Editing an antibody Fv against Drosophila SPT4

An arginine in a loop of the target, the Drosophila melanogaster transcription elongation factor SPT4, stood out at this site: three light-chain backbone groups of the starting Fv hydrogen-bonded to it. All structures and binding effects here were predicted, not measured.

Target sequence: MAFDAIPKDLRGLRACLVCSLVKSFDQFETDGCENCEEFLRMKNNKDNVYDHTSNNFDGIIALTTPTDSWVAKWQRLSRFTRGIYAISVSGTLPQSTLRDMKNRGIVYKSRDRSQR

Starting design: VH: EVQLVESGGGLVQPGGSLRLSCAASGFTVGNHLMNWVRQAPGKGLEWVGEISYPALGGTTHYAESVKGRFTISRDDSKNSLYLQMNSLKTEDTAVYYCARILLTGIGGPNSESNKAPWGQGTTVTVSS VL: DIVMTQTPLSLSVTPGQPASISCKSSQSLVYSDGVTYLNWVLQKPGQSPQRLIYEASKRASGVPDRFSGSGSGTDFTLKISRVEAEDVGVYYCMQVYSLITFGQGTKLEIK

Predicted complex (target, then binder):
């Protein structure tokens, strides 16, 4: 496989609300979100894992070549690390997180494909 | 538009084999965990098995009552799911559904991911 | 295998009256992530099943608010506050904690 570990069970998986990366709660707490740690700060912070990820996701794709794939382009995942990504993630980031991202120049687009 | 259509059911003798097909439209089977569920005449629903997301290895799991006799497979080029049934028994008589069963929920009424379609079913009768 | 036991197996209700269905699992359905992996589905006459409740208490999209689910651990309840004619069918609890297992079903009829 092109990434370090494949989750063994669907239960306990969460998707990052910003980049859609799928990992277990423990993996997010241990390693953070590889794409977003600078501003989501999940390492060793259970509250940030809960606040910045969602268990409400569906559609799982593997991103083995993180540059210039039609799948990554369709999901706006160019320049993201290789891994497992959700097609749709439903949930709301805290307002403080959204404000911090805006102040850092980070453009947030909801990954929720279920909304009207 | 999101649909699952089963086919391949029929009458077969005990010990025989049958292959069911499930054609999907309006979504890509290869992005989802897929299930087979059956319902014997006048009885409740019984889970038969699953095939996991390809991204998670595409592994299969089966109910104990069918393990070793039934095999689930997927053909991404035809956007289809299959159930190969061998060594059939009279207790396998049922309507067979393919289904996308969600473990949790995703909000919004129009999302492909929020729809959890079941097919209309195909009837398998195992009788002498 | 996780065994799911529903009671009652049959229910006859006057329109406008409440209904309540119980479901008990042979082991806890609360996973290490704190989520309860219990669904309720309805199979109307001549139709395929459709999801009503997920995570024990959350209504699926498009499900009327007269349907509510409760419970945690091993004991679960589906309530219909005011039964309507369109609610006729067989209700199943379904664990999705470890593979999938259905309860026996509860047939709801209108008096």
């Amino acid at each position: 496989m092109a990434f370090d570990a494949i989750p063994k069970d669907l239960r306990g998986l969460r998707a990052c609300l910003v980049c859609s990366l799928v990992k277990s709660f423990d993996q997010f707490e241990t390693d953070g979100c590889e794409n977003c740690e600078e501003f989501l700060r999940m390492k060793n912070n259970k509250d940030n894992v809960y606040d910045h990820t969602s268990n409400n996701f569906d559609g799982i794709i593997a991103l083995t070549t993180p540059t210039d794939s039609w799948v990554a382009k369709w999901q706006r995942l160019s320049r993201f690390t290789r891994g497992i990504y959700a097609i749709s993630v439903s949930g709301t980031l805290p307002q403080s997180t959204l404000r911090d991202m805006k102040n850092r120049g980070i453009v947030y687009k909801s990954r929720d494909r279920s909304q009207r | 538009e999101v649909q699952l259509v089963e086919s391949g059911g029929g009458l077969v003798q005990p010990g025989g084999s049958l292959r069911l097909s499930c054609a999907a439209s309006g979504f890509t089977v290869g992005n989802h965990l897929m299930n087979w569920v059956r319902q014997a005449p006048g009885k409740g629903l019984e889970w038969v098995g699953e095939i996991s997301y390809p991204a998670l290895g595409g592994t299969t799991h089966y109910a104990e009552s069918v393990k070793g006799r039934f095999t689930i497979s997927r053909d991404d080029s035809k956007n289809s799911l299959y159930l190969q049934m061998n060594s059939l028994k009279t207790e396998d008589t049922a309507v067979y559904y393919c289904a996308r069963i969600l473990l949790t929920g995703i909000g919004g009424p129009n999302s492909e991911s929020n729809k959890a379609p079941w097919g209309q079913g195909t009837t398998v009768t195992v009788s002498s | 295998d996780i065994v799911m036991t529903q009671t009652p197996l049959s229910l006859s209700v006057t329109p406008g009256q409440p209904a309540s269905i119980s479901c008990k699992s042979s082991q806890s359905l609360v996973y290490s992530d704190g989520v309860t992996y219990l669904n309720w589905v309805l199979q109307k006459p001549g139709q395929s099943p459709q999801r009503l409740i997920y995570e024990a208490s959350k209504r699926a999209s498009g499900v009327p608010d007269r349907f509510s689910g409760s419970g945690s651990g091993t004991d679960f309840t589906l309530k219909i506050s005011r039964v309507e004619a369109e609610d006729v069918g067989v209700y199943y609890c379904m664990q999705v904690y470890s593979l999938i297992t259905f309860g026996q079903g509860t047939k709801l009829e209108i008096k």

Numbering runs sequentially along each chain. While the light chain held that arginine, target R11, CDR-H1 and CDR-H2 covered a hydrophobic patch around target L10 and I60, and CDR-H3 lay along target N55 to D58.

Round 1. In this model, heavy-chain N31F and A55H with light-chain Y31L appeared to leave binding no better or worse. The new heavy-chain rings added packing on target I61 and I84, respectively. In CDR-L1, leucine still touched target R11 but lost the tyrosine's hydrogen bond to target D9, so gains and losses may have cancelled.

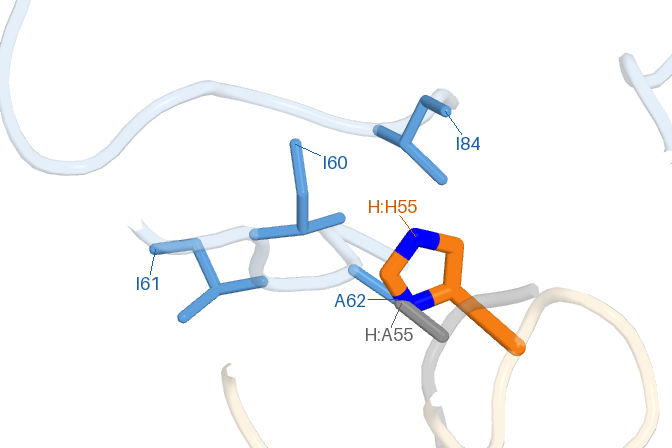
Heavy-chain A55H, with the old side chain gray, the new one orange, and target I60, I61, A62 and I84 blue. In every panel, a dashed line is a polar contact in that particular model; the text goes by what most predictions agree on, which may be fewer bonds.

Round 2. The light-chain Y37E mutant was expected to bind about as well as the best design so far. This CDR-L1 glutamate added a salt bridge to the existing packing on target R11. However, the pose shifted and heavy-chain L103 left target L10 and R11, perhaps offsetting the charge pairing.

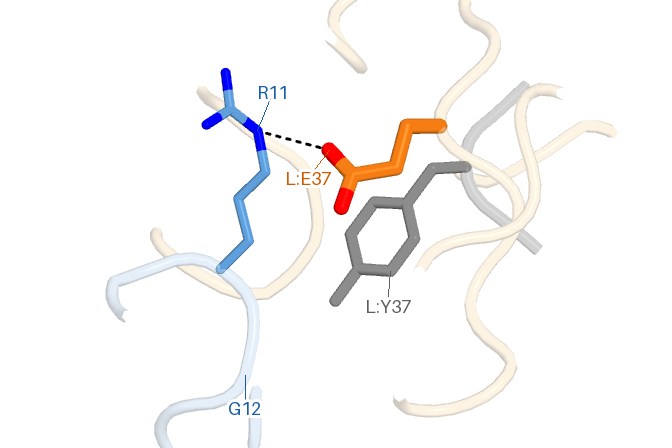
Light-chain Y37E beside target R11 and G12.

Round 3. Taken on its own, light-chain Y31S was predicted to disfavor binding strongly. Tyrosine had hydrogen-bonded to target D9 and rested against target R11 and G12; with serine, the Fv could not be placed reliably. Serine was probably too short to cover the arginine.

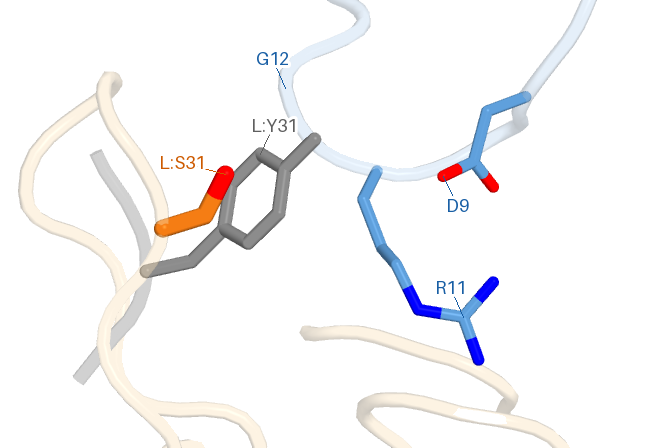
Light-chain Y31S with target D9, R11 and G12.

Round 4. For light-chain Y31H, predicted affinity was flagged as up, and the edit was carried forward. Histidine kept the packing on target R11, though not the contacts with target D9 and G12. Leucine had done likewise, suggesting that covering the arginine mattered most, but the contacts did not explain why histidine beat tyrosine.

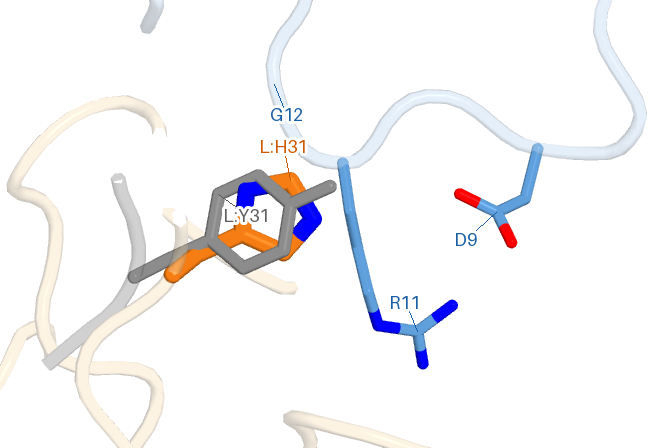
Light-chain Y31H with target D9, R11 and G12.

Round 5. My read on heavy-chain L102N and S113Y with light-chain V96D was a predicted loss in affinity. In CDR-H3, the asparagine stayed peripheral and the tyrosine met target D58, while the CDR-L3 aspartate kept its backbone bond to target R11. The pose shifted, and heavy-chain H32 and Y53 lost their hydrogen bonds to target D58, a possible cause.

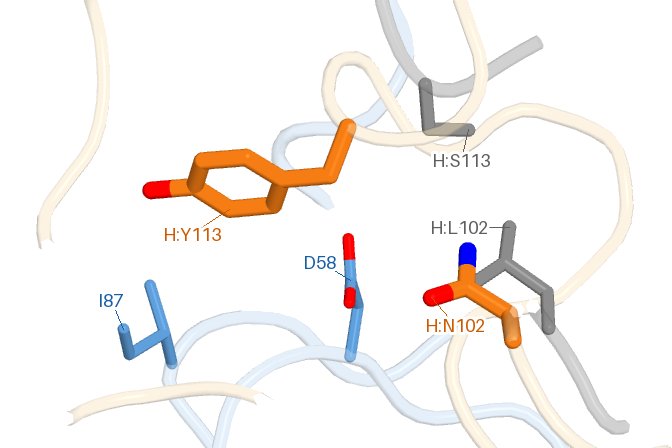
Heavy-chain S113Y and L102N near target D58 and I87, with the old binder laid onto the new pose.

Round 6. With heavy-chain H32N and G107S, computed binding stayed put. The CDR-H1 asparagine gave up histidine's hydrogen bond to target D58. In CDR-H3, serine replaced a backbone bond to target S90 with a hydrogen bond to target S88 and packing on target S114, possibly compensating.

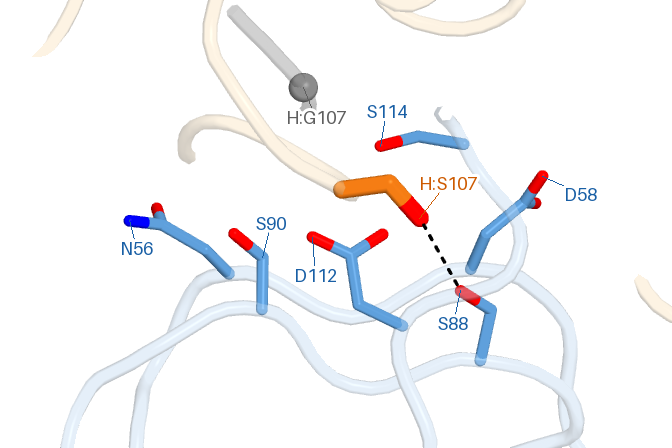
Heavy-chain G107S near target S88, S90 and S114, with the old binder laid onto the new pose.

Round 7. As modelled, heavy-chain Y53F, L102H and G105Q left binding about the same. The CDR-H2 ring stayed on target L10 and I60 but, lacking its hydroxyl, no longer bonded to target D58. Histidine found no steady partner, and glutamine lay against target N56, where glycine had made a backbone bond.

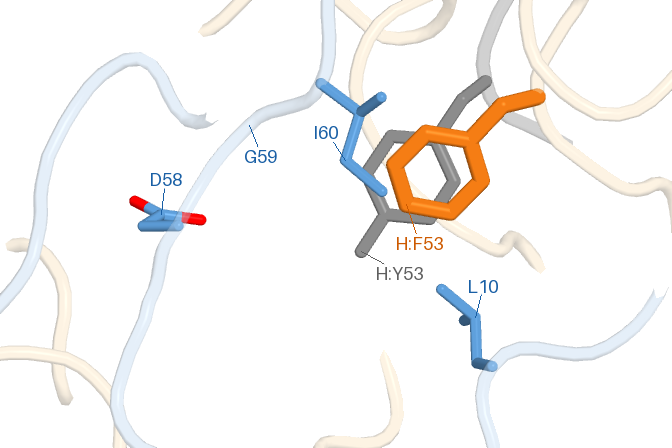
Heavy-chain Y53F with target L10, D58 and I60.

Round 8. The mutant carrying heavy-chain N31L and light-chain D33Q and V96E was expected to bind less tightly than the best design so far. Leucine lost contact with target I87, glutamine left target G12 for F25, and glutamate kept the backbone bond to target R11. As in round 5, an acid at light-chain 96 accompanied a shifted pose, though neither round isolated it.

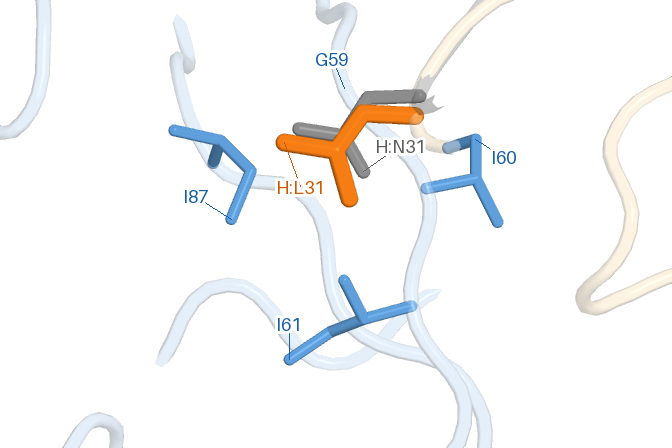
Heavy-chain N31L beside target I60, I61 and I87.

Round 9. Taken together, light-chain D33H and S98Y appeared binding-neutral in the prediction. Histidine exchanged the aspartate's hold on target G12 for packing on target F25 and a hydrogen bond to target D26, seemingly an even trade. The CDR-L3 tyrosine, like the serine before it, only grazed target R11.

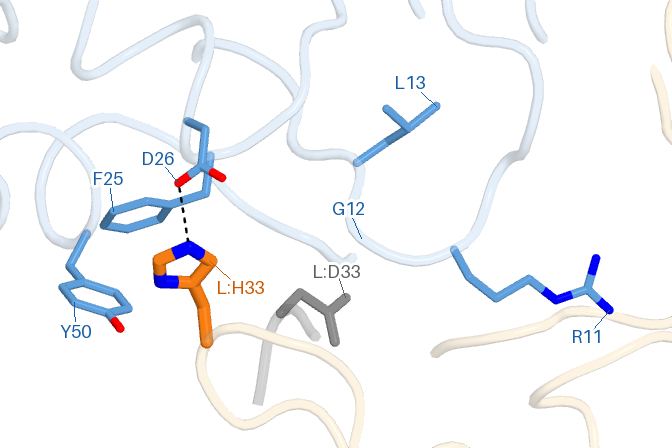
Light-chain D33H with target G12, F25 and D26.

Round 10. For heavy-chain A55L, predicted affinity was flagged as sharply down. The CDR-H2 alanine had fitted against target I60, I61 and A62, whereas leucine yielded no trustworthy pose. Histidine had been tolerated here alongside other edits, so leucine's branched shape was a likelier problem than size alone.

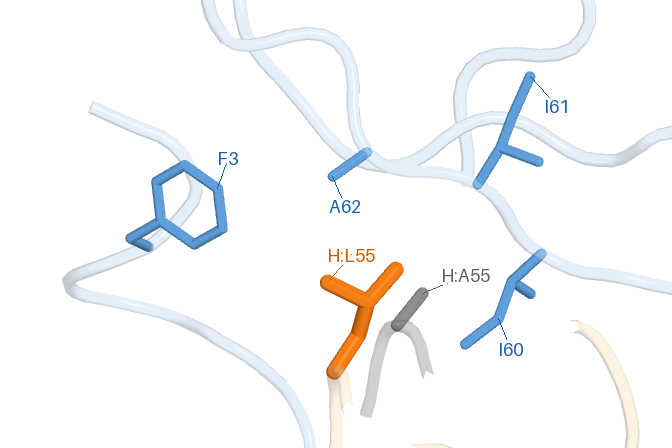
Heavy-chain A55L with target I60, I61 and A62.

Round 11. I read heavy-chain L56H and E112D as a loss in modelled affinity. In CDR-H2, histidine hydrogen-bonded to the backbone of target P7 and K8 but gave up leucine's packing on target I60 and I84. The shorter CDR-H3 acid lost already marginal contacts. Heavy-chain H32 and Y53 also released target D58, which may have contributed.

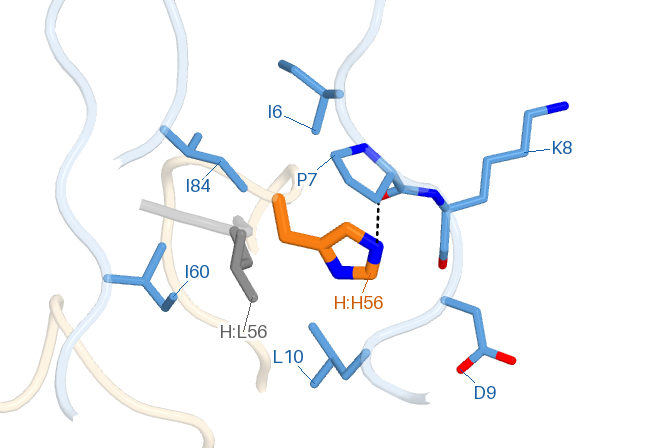
Heavy-chain L56H among target P7, K8, L10, I60 and I84.

Round 12. With heavy-chain N31F, L56Y and S111Y, predicted binding held level. Phenylalanine added target I61 and V71, and the CDR-H3 tyrosine spread over target D58, S88, R113 and S114. The CDR-H2 tyrosine, however, left target I60 and I84. The extra aromatic surface seemed to redistribute packing without improving it.

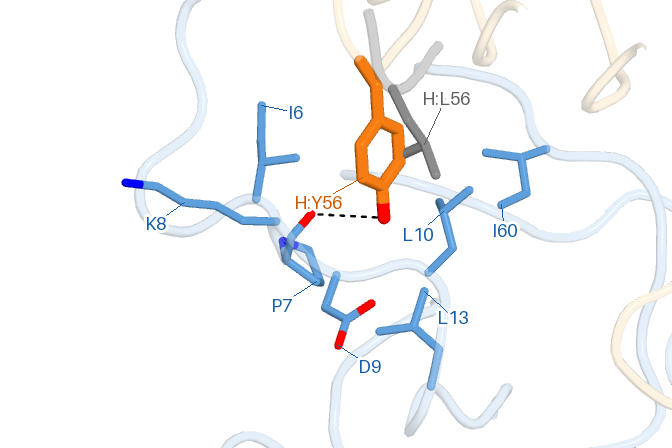
Heavy-chain L56Y near target P7, K8 and L10.

Round 13. In this model, heavy-chain T104N, I106G and G107A left the Fv far better at binding, and all three CDR-H3 edits were carried forward. Threonine had bonded to the backbone of target N55; asparagine reached that of target F57 too. Glycine replaced isoleucine's packing with a backbone-to-backbone bond to target F57, and alanine settled on target S88 and V89. Together they probably let the loop lie closer along the target strand.

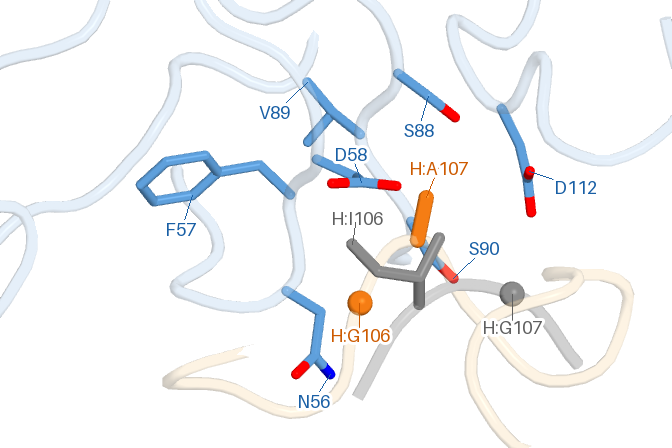
Heavy-chain I106G and G107A with target F57, D58, S88 and V89.

Round 14. The heavy-chain L103N mutant was expected to bind much like the best design so far. Asparagine only brushed target L10 and R11, where the CDR-H3 leucine had packed. That packing was apparently dispensable, or offset by new CDR-H3 contacts with target S90 and Q115.

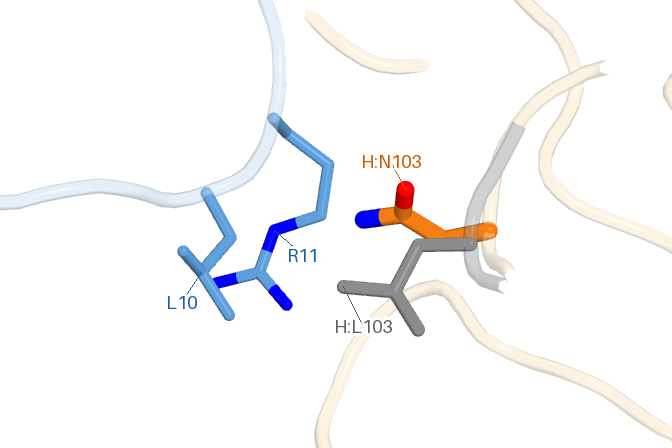
Heavy-chain L103N beside target L10 and R11.

Round 15. On its own, light-chain V96I was computed to be binding-neutral. Both residues hydrogen-bonded to target R11 through their backbone, an interaction that one more side-chain carbon presumably did little to change.

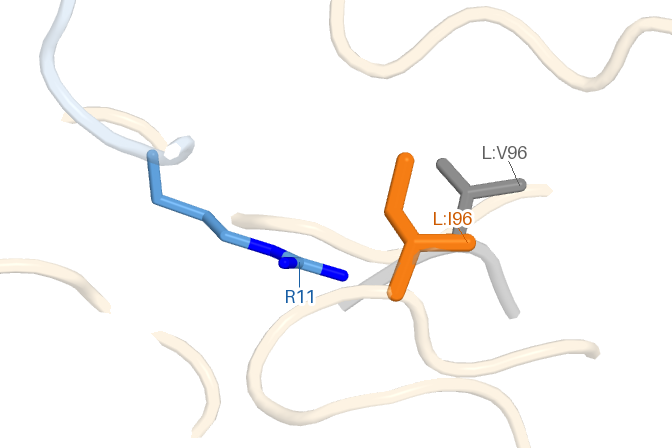
Light-chain V96I beside target R11.

Round 16. For heavy-chain H32Y and L56F, predicted affinity was flagged as flat. Tyrosine swapped a hydrogen bond to target D58 for packing on target D58 and G59. Phenylalanine reached target I6, L13 and I60 but left P7 and L10, while heavy-chain A55 lost its packing, perhaps cancelling any gain.

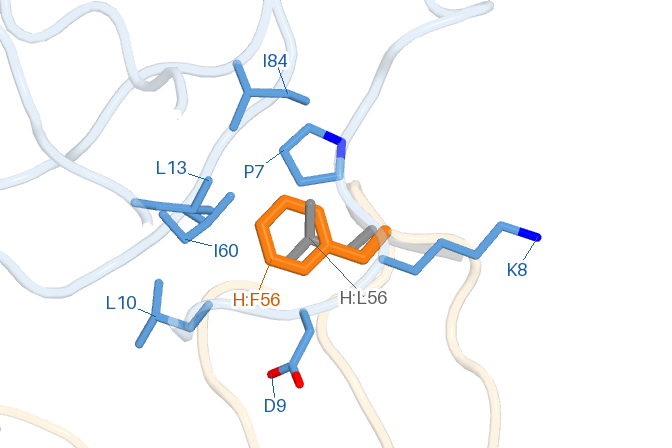
Heavy-chain L56F among target K8, D9, L13, I60 and I84.

Round 17. My read on heavy-chain N31Y and L56F was a slight gain in predicted affinity, and both were carried forward. Tyrosine kept the backbone bond to target I60 and added packing on target G59 and I61. Phenylalanine retained target P7, L10 and I84 and added L13. Fuller coverage of this hydrophobic patch plausibly helped, though neither edit was tested alone.

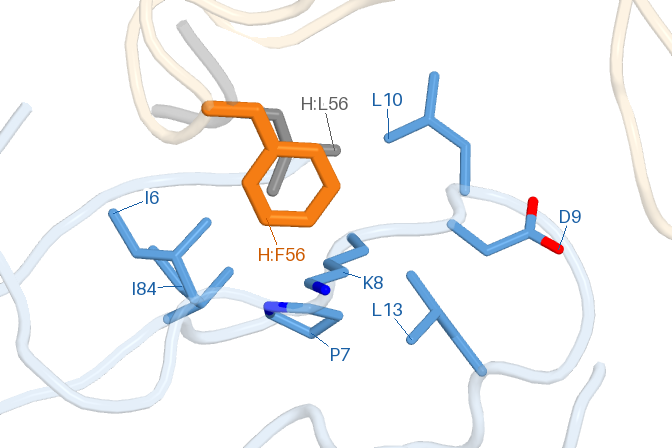
Heavy-chain L56F among target P7, L10, L13 and I84.

Round 18. With heavy-chain G108R, computed binding stayed where it was. The CDR-H3 glycine had made little contact, whereas arginine hydrogen-bonded to the backbone of target R113 and R116. That put two positive charges close together, and heavy-chain G106 lost its bond to target F57, possibly erasing the benefit.

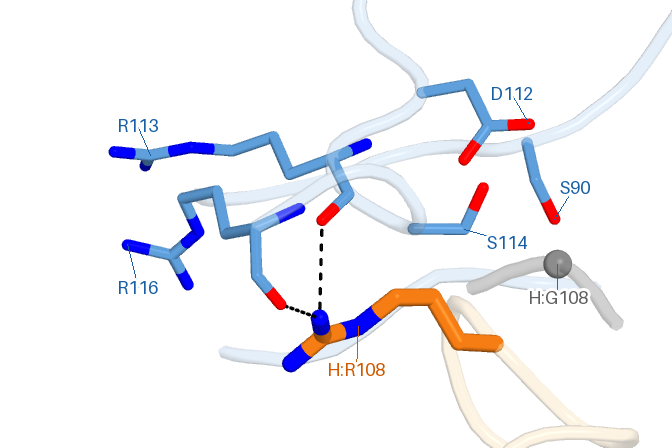
Heavy-chain G108R with target R113, S114 and R116.

Round 19. As modelled, heavy-chain N104G left the Fv worse at binding. Removing the side chain removed its hydrogen bonds to the backbone of target N55 and F57, and heavy-chain G106 also let go of target F57. The asparagine therefore seemed to anchor this stretch of CDR-H3.

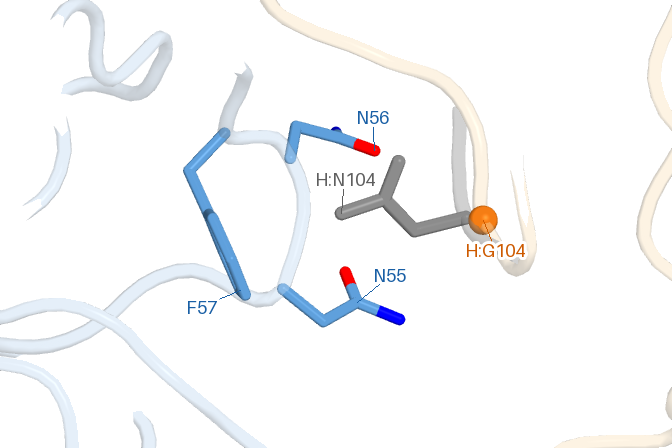
Heavy-chain N104G with target N55, N56 and F57.

The best design overall came from round 17 and carried light-chain Y31H with heavy-chain N31Y, L56F, T104N, I106G and G107A. It was predicted to bind far better than the start, with moderate confidence in its interface.

Final design: VH: EVQLVESGGGLVQPGGSLRLSCAASGFTVGYHLMNWVRQAPGKGLEWVGEISYPAFGGTTHYAESVKGRFTISRDDSKNSLYLQMNSLKTEDTAVYYCARILLNGGAGPNSESNKAPWGQGTTVTVSS VL: DIVMTQTPLSLSVTPGQPASISCKSSQSLVHSDGVTYLNWVLQKPGQSPQRLIYEASKRASGVPDRFSGSGSGTDFTLKISRVEAEDVGVYYCMQVYSLITFGQGTKLEIK

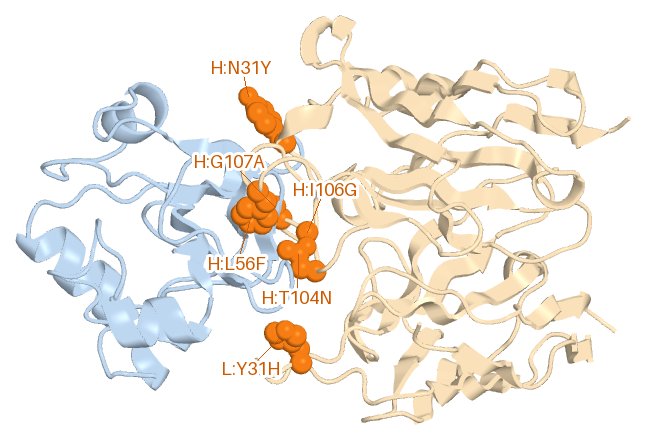
The final complex, with the target pale blue, the binder pale orange, and side chains that differ from the start as orange spheres.

Against this target, the predictions favored a CDR-H3 that hydrogen-bonded to the backbone of target N55 and F57. The largest gain came from asparagine at heavy-chain 104 together with small residues at 106 and 107. Around target R11, they favored backbone bonds from light-chain 96, 97 and 99 and a covering side chain at light-chain 31, where histidine did best. On the hydrophobic patch, they favored keeping alanine at heavy-chain 55 and, slightly, pairing tyrosine at heavy-chain 31 with phenylalanine at 56.

The predictions argued against serine at light-chain 31, leucine at heavy-chain 55 and glycine at heavy-chain 104. Acids at light-chain 96 and histidine at heavy-chain 56 were also suspect, though tried only alongside other edits. A new salt bridge to target R11 or a longer reach toward the target's C-terminal tail brought no predicted gain.